A minibinder against holo-[acyl-carrier-protein] synthase

The starting design is a 93-residue helical minibinder that sits against holo-[acyl-carrier-protein] synthase from Betaproteobacteria.

Target: MIFGIGTDAIEIARIEAAVTRHGERFIARILGPRERAVHARRAAQSRTRGTMYLATRFAGKEAIAKAIGLGMNAPMHWHAAEIVNTDSGKPEVVADSGLGAFLAERGLRLHVSVSDSETLALAYAVAEAV

Starting design: SDDEEFEQAIVDLAESVEDESLEEQIDILGEKADEAYKNSDGSPESIDQLLIKVYAIDKVLDDNEDLFSPALKMKAYKARNKQSKHWMKLVFS

Here is the predicted structure of the unmutated complex.
Amino acid sequence: MIFGIGTDAIEIARIEAAVTRHGERFIARILGPRERAVHARRAAQSRTRGTMYLATRFAGKEAIAKAIGLGMNAPMHWHAAEIVNTDSGKPEVVADSGLGAFLAERGLRLHVSVSDSETLALAYAVAEAV
Amino acid sequence: SDDEEFEQAIVDLAESVEDESLEEQIDILGEKADEAYKNSDGSPESIDQLLIKVYAIDKVLDDNEDLFSPALKMKAYKARNKQSKHWMKLVFS
């Protein structure tokens, strides 16, 4: 049963501008520890790959927030959910203890898909009632 | 460095309220964040002032996690999230 769905899109240029103006402080506010490690590797390959990674996670967390019906309200926040790829490249959501308890109490499982183009990062999230 | 000063400002702010009750610590930090938001001129420096207050709320939560009642913890999360939204508005304005 679908509890909720969420979508979000963000212009990569807006993420780029935020990174240019605020640097690591912006990145660290959006990305959790697992994501920051991946971001560092992507950014070492190129600035563009780092920015695209950040943009997809930004959009992904907004989409998750919408799918669970909270928006960016507690227990949801930027570090509450990390979007981490499996070996296959499939993104999965790792929830912190607060969001994890919220999901467990409601029997919810999260699914997320992210995509990007030269100009846009897109995300789609499903909260599945199990 | 700027990063060391930034981190020290967070620590100093959290310490400046540590003698208050946990509820009052959250209230004071939220008020300071509200003022930083209102007073921002949009510069990175002024936006960082708000971010310091957001991180100070996080620090109080993290340092005292076992002392927060469920109700007070929810109040603190709401304050942190409110101010994170303010910060995001400034970053993208």

Binder helices 1 and 3 meet a basic, helical stretch of the target that carries Arg21, Arg25 and Arg29. Helix 4 lays hydrophobic side chains around target Phe26 and hydrogen-bonds to the target loop running from Met72 to Trp78. All structures and changes in binding described here are computed, and none has been checked by measurement. Each variant is compared with its parent, the best design up to that point.

Variant 1. S84W replaces a helix 4 serine that hydrogen-bonds to target Arg29. After this mutation, the binder is predicted to bind far more loosely. No reliable pose emerges, so the new contacts are unknown, but an indole may be too large for this spot.

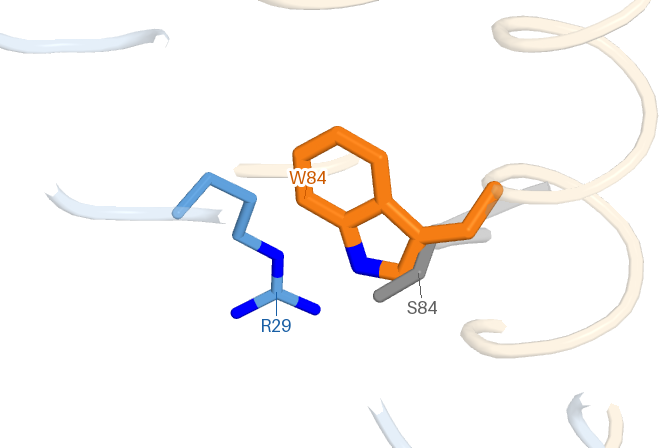
S84W beside target Arg29, with the old side chain gray, the new one orange and target residues blue. Dashes in these pictures mark polar contacts in a single prediction; the description keeps to bonds found in a majority of the models.

Variant 2. D48P replaces a helix 3 aspartate that lies against target Arg25 and forms a salt bridge with it. Binding is expected to fall sharply, and the complex cannot be modelled with confidence. Proline removes the charge and probably also distorts the helix.

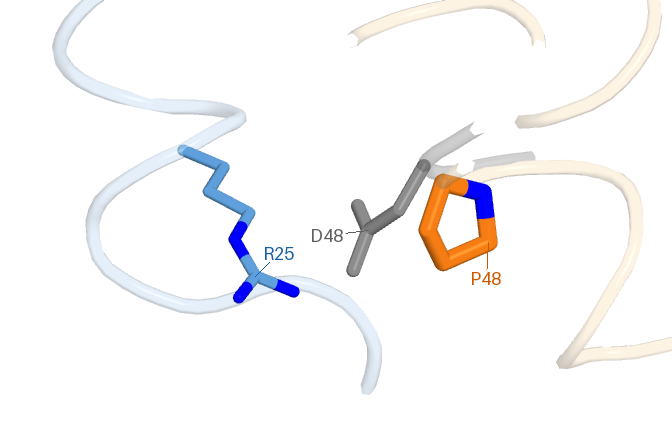
D48P beside target Arg25.

Variant 3. S43D changes a loop serine that only grazes target Arg21. The variant is predicted to lose affinity. The aspartate is just as marginal to Arg21 and forms no salt bridge, so the contacts leave the loss unexplained.

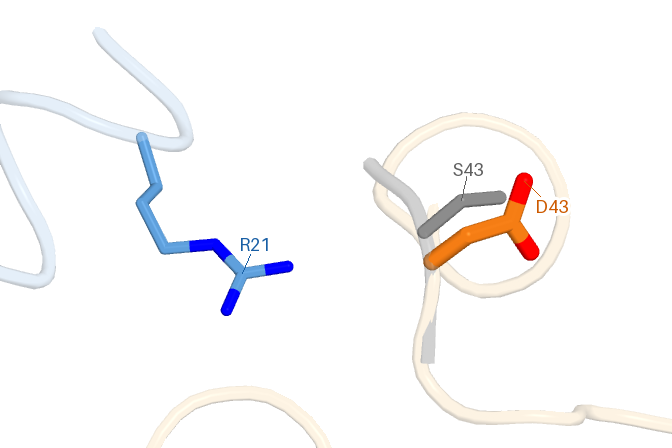
S43D beside target Arg21.

Variant 4. V91L enlarges a helix 4 valine resting on target His22 and Phe26. Predicted affinity drops steeply. Leucine keeps the same partners, but binder Leu51 leaves target Arg29 and binder Asn81 loses its hydrogen bond to the target's Met72 backbone. The longer side chain may push the surfaces out of register.

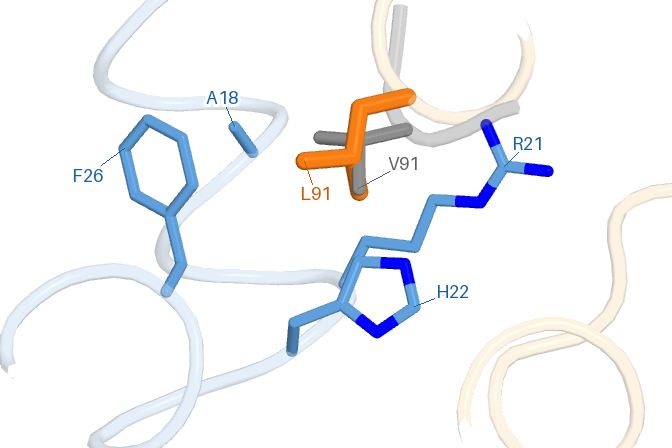
V91L with target Ala18, Arg21, His22 and Phe26.

Variant 5. D48G removes the side chain that pairs with target Arg25. This form performs worse than the parent in the prediction. Glycine makes no lasting target contact, and the missing salt bridge is the likely cost. The loss is milder than with proline, which presumably disturbs the backbone more.

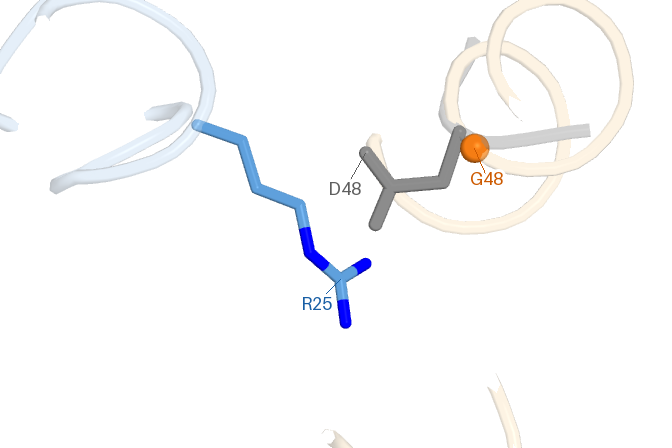
D48G beside target Arg25.

Variant 6. Y77W changes a helix 4 tyrosine that brushes target Ala74. Affinity is estimated to be higher than the parent's. Tryptophan packs against target Pro75 and Gly98, suggesting that its broader ring covers surface the tyrosine cannot reach. Y77W is carried forward.

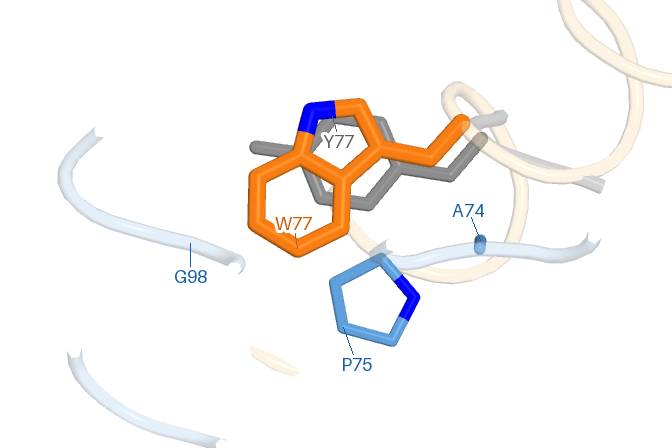
Y77W with target Ala74, Pro75 and Gly98.

Variant 7. L51F replaces a helix 3 leucine lying against target Arg25 and Arg29. With this mutation, the binder is predicted to bind more loosely. The ring adds target His22 and Phe26, and new hydrogen bonds form elsewhere. However, binder Pro44, Ser84 and Lys85 lose contacts with target His22, Arg29 and Met72, respectively. The extra bulk seems to be accommodated at the expense of other contacts.

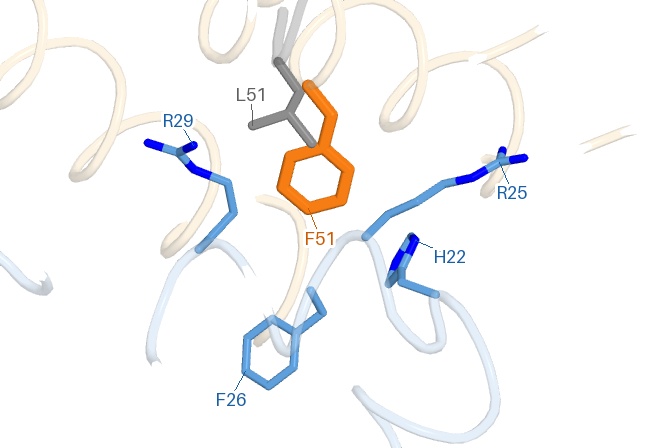
L51F with target His22, Arg25, Phe26 and Arg29.

Variant 8. W87Y shrinks a helix 4 aromatic that sits on target Phe26 and Arg29. Binding is expected to increase. Tyrosine keeps both partners, while binder Met88 trades target Phe58 for Ile30 and binder Phe92 picks up target Ile15. The smaller ring may let the end of the helix seat better. W87Y joins Y77W in the parent.

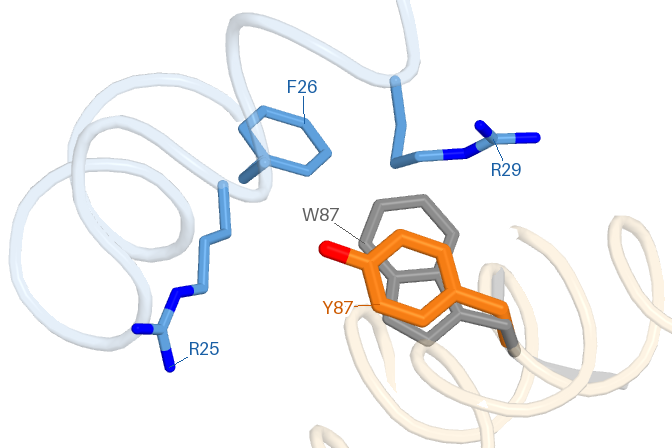
W87Y with target Arg25, Phe26 and Arg29.

Variant 9. F6A removes a helix 1 ring that lies against target Arg25. The variant suffers a large predicted loss of affinity. Alanine scarcely reaches Arg25, and a new contact between binder Met88 and target Arg29 does not compensate. An aromatic face probably suits the arginine's flat, charged guanidinium group.

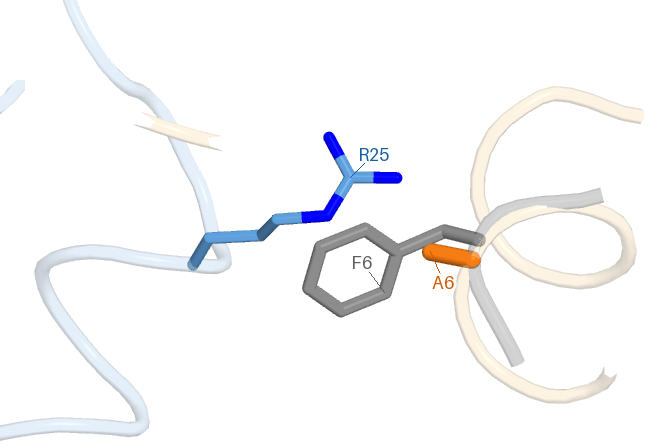
F6A beside target Arg25.

Variant 10. F92Y adds a hydroxyl to the helix 4 ring nestled among target Arg14, Ile15, Ala18, Phe26 and Phe58. Predicted affinity goes down. Tyrosine loses Ala18 and Phe26, and binder Ile47 leaves target His22, although binder Met88 gains target Phe26 and Phe58. This largely nonpolar pocket probably accommodates a hydroxyl poorly.

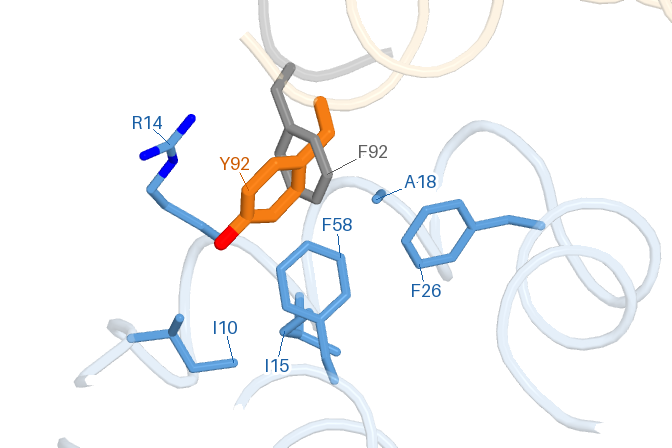
F92Y with target Ile10, Arg14, Ile15, Ala18, Phe26 and Phe58.

Variant 11. L51F returns, now alongside Tyr87, with the leucine still touching target Arg25 and Arg29. The modelled variant performs worse than the parent. The pose shifts, leaving the ring on target His22 and Arg25. Binder Asp3 and Phe6 give way to Glu7 and Ile10 at Arg25, and binder Gly42 loses its backbone hydrogen bond to target Arg21. Again, phenylalanine appears too bulky for the existing fit.

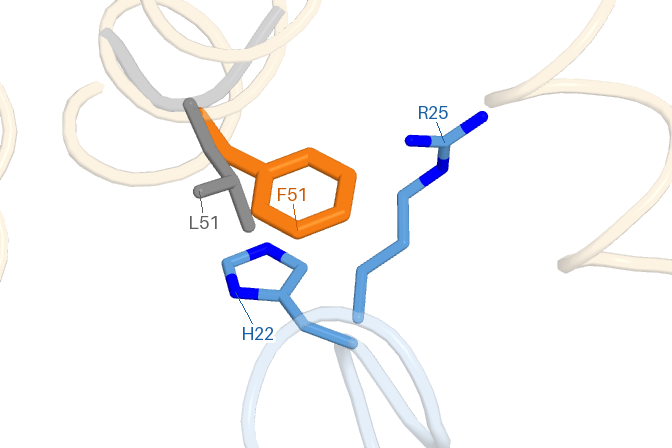
L51F with target His22 and Arg25, the old binder laid onto the new pose.

Variant 12. M88L replaces a helix 4 methionine touching target Ile30 and Trp78. Estimated affinity is close to the parent's. Leucine keeps both and adds target Phe26, while binder Val91 gains target Ala18 and binder Phe92 loses target Ile15. These changes may offset one another, and Met88 stays.

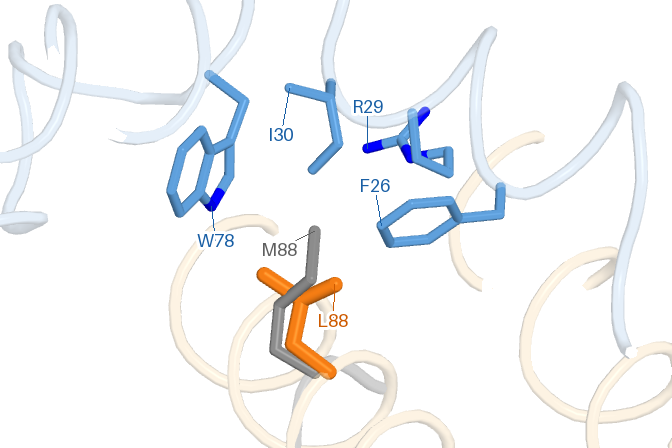
M88L with target Phe26, Arg29, Ile30 and Trp78.

Variant 13. M88F puts a ring in place of the same methionine, beside target Ile30 and Trp78. The binder is predicted to bind about as well as before. Phenylalanine also reaches target Phe26, Arg29 and Phe58, and binder Asp2 gains a salt bridge to target Arg25. However, binder Ile47 and Phe92 lose target His22 and Ala18, respectively. The site seems to accept varied hydrophobic shapes without rewarding extra contact, so the parent is unchanged.

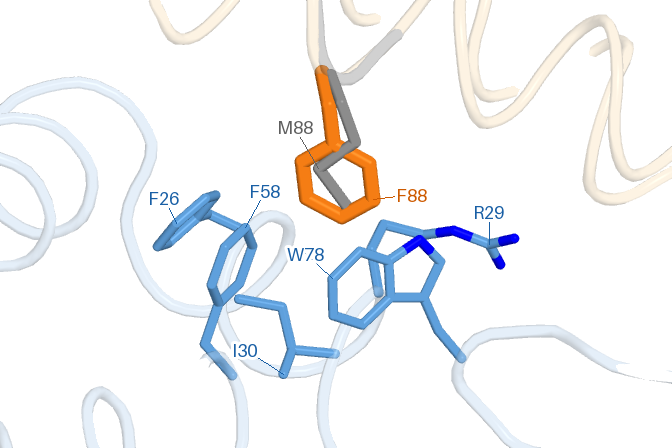
M88F with target Phe26, Arg29, Ile30, Phe58 and Trp78.

Variant 14. D48E lengthens the acid paired with target Arg25. Binding is expected to stay level with the parent. The salt bridge survives, and binder Trp77 gains target Ala74. Taken with the proline and glycine variants, this suggests that charge matters more here than length. Asp48 is retained.

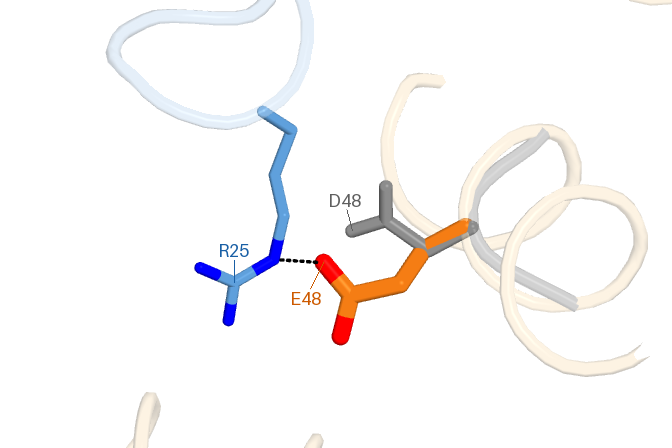
D48E beside target Arg25.

Variant 15. F6I swaps the ring on target Arg25 for a branched aliphatic side chain. The variant is predicted to lose a great deal of affinity. Isoleucine still lies against Arg25, though binder Pro44 loses target His22. As alanine fares similarly, the position probably needs the ring itself, and hydrophobic contact alone is insufficient.

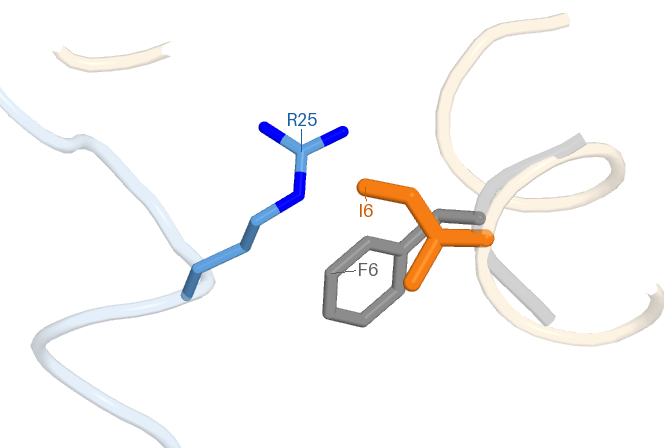
F6I beside target Arg25.

Variant 16. D58E lengthens a helix 3 acid that forms a salt bridge with target Arg29. Predicted affinity goes up. The bridge persists, and binder Trp77 gains target Ala74, a contact that also appears with D48E without benefit. The contacts therefore do not settle the cause, though glutamate may reach the arginine with less strain and generally suits helices better. D58E is kept.

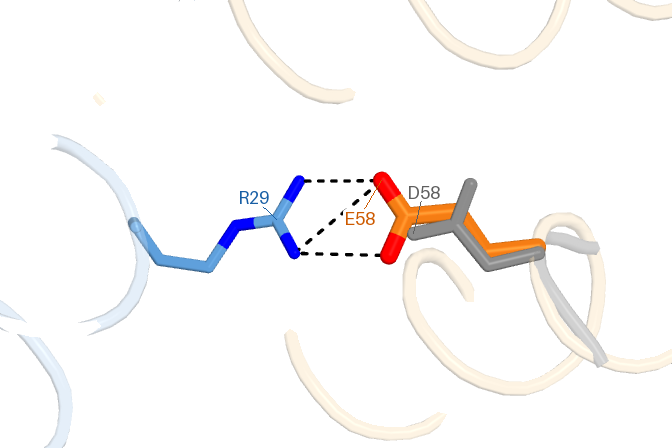
D58E beside target Arg29.

The best design carries Y77W, W87Y and D58E. It is predicted to bind far better than the starting design, with a confidently modelled interface.

Final design: SDDEEFEQAIVDLAESVEDESLEEQIDILGEKADEAYKNSDGSPESIDQLLIKVYAIEKVLDDNEDLFSPALKMKAWKARNKQSKHYMKLVFS

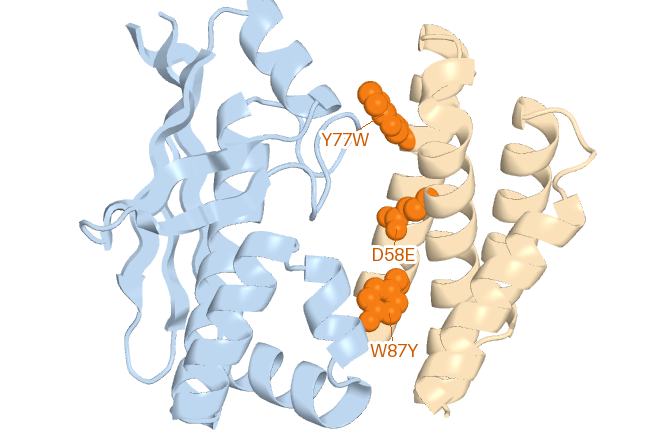
The final complex, with the target pale blue, the binder pale orange and side chains that differ from the start as orange spheres.

The predictions favor a binder that meets the target's arginines with both acids and rings. Target Arg25 is best served by Phe6 and either acid at binder position 48, supported by Asp2 and Asp3. Target Arg29 is best served by Glu58, with Tyr55 and Tyr87 alongside. On binder helix 4, Phe92 fills the pocket by target Phe26 and Phe58, while position 88 accepts methionine, leucine or phenylalanine. Trp77 covers target Pro75 and Gly98, and binder Asn81 and Lys85 hydrogen-bond to the target loop.

The predictions disfavor extra bulk at binder Leu51, Ser84 and Val91, a hydroxyl on Phe92 and aspartate at position 43. They also weigh against removing the ring at position 6 or replacing the acid at position 48 with glycine or, especially, proline.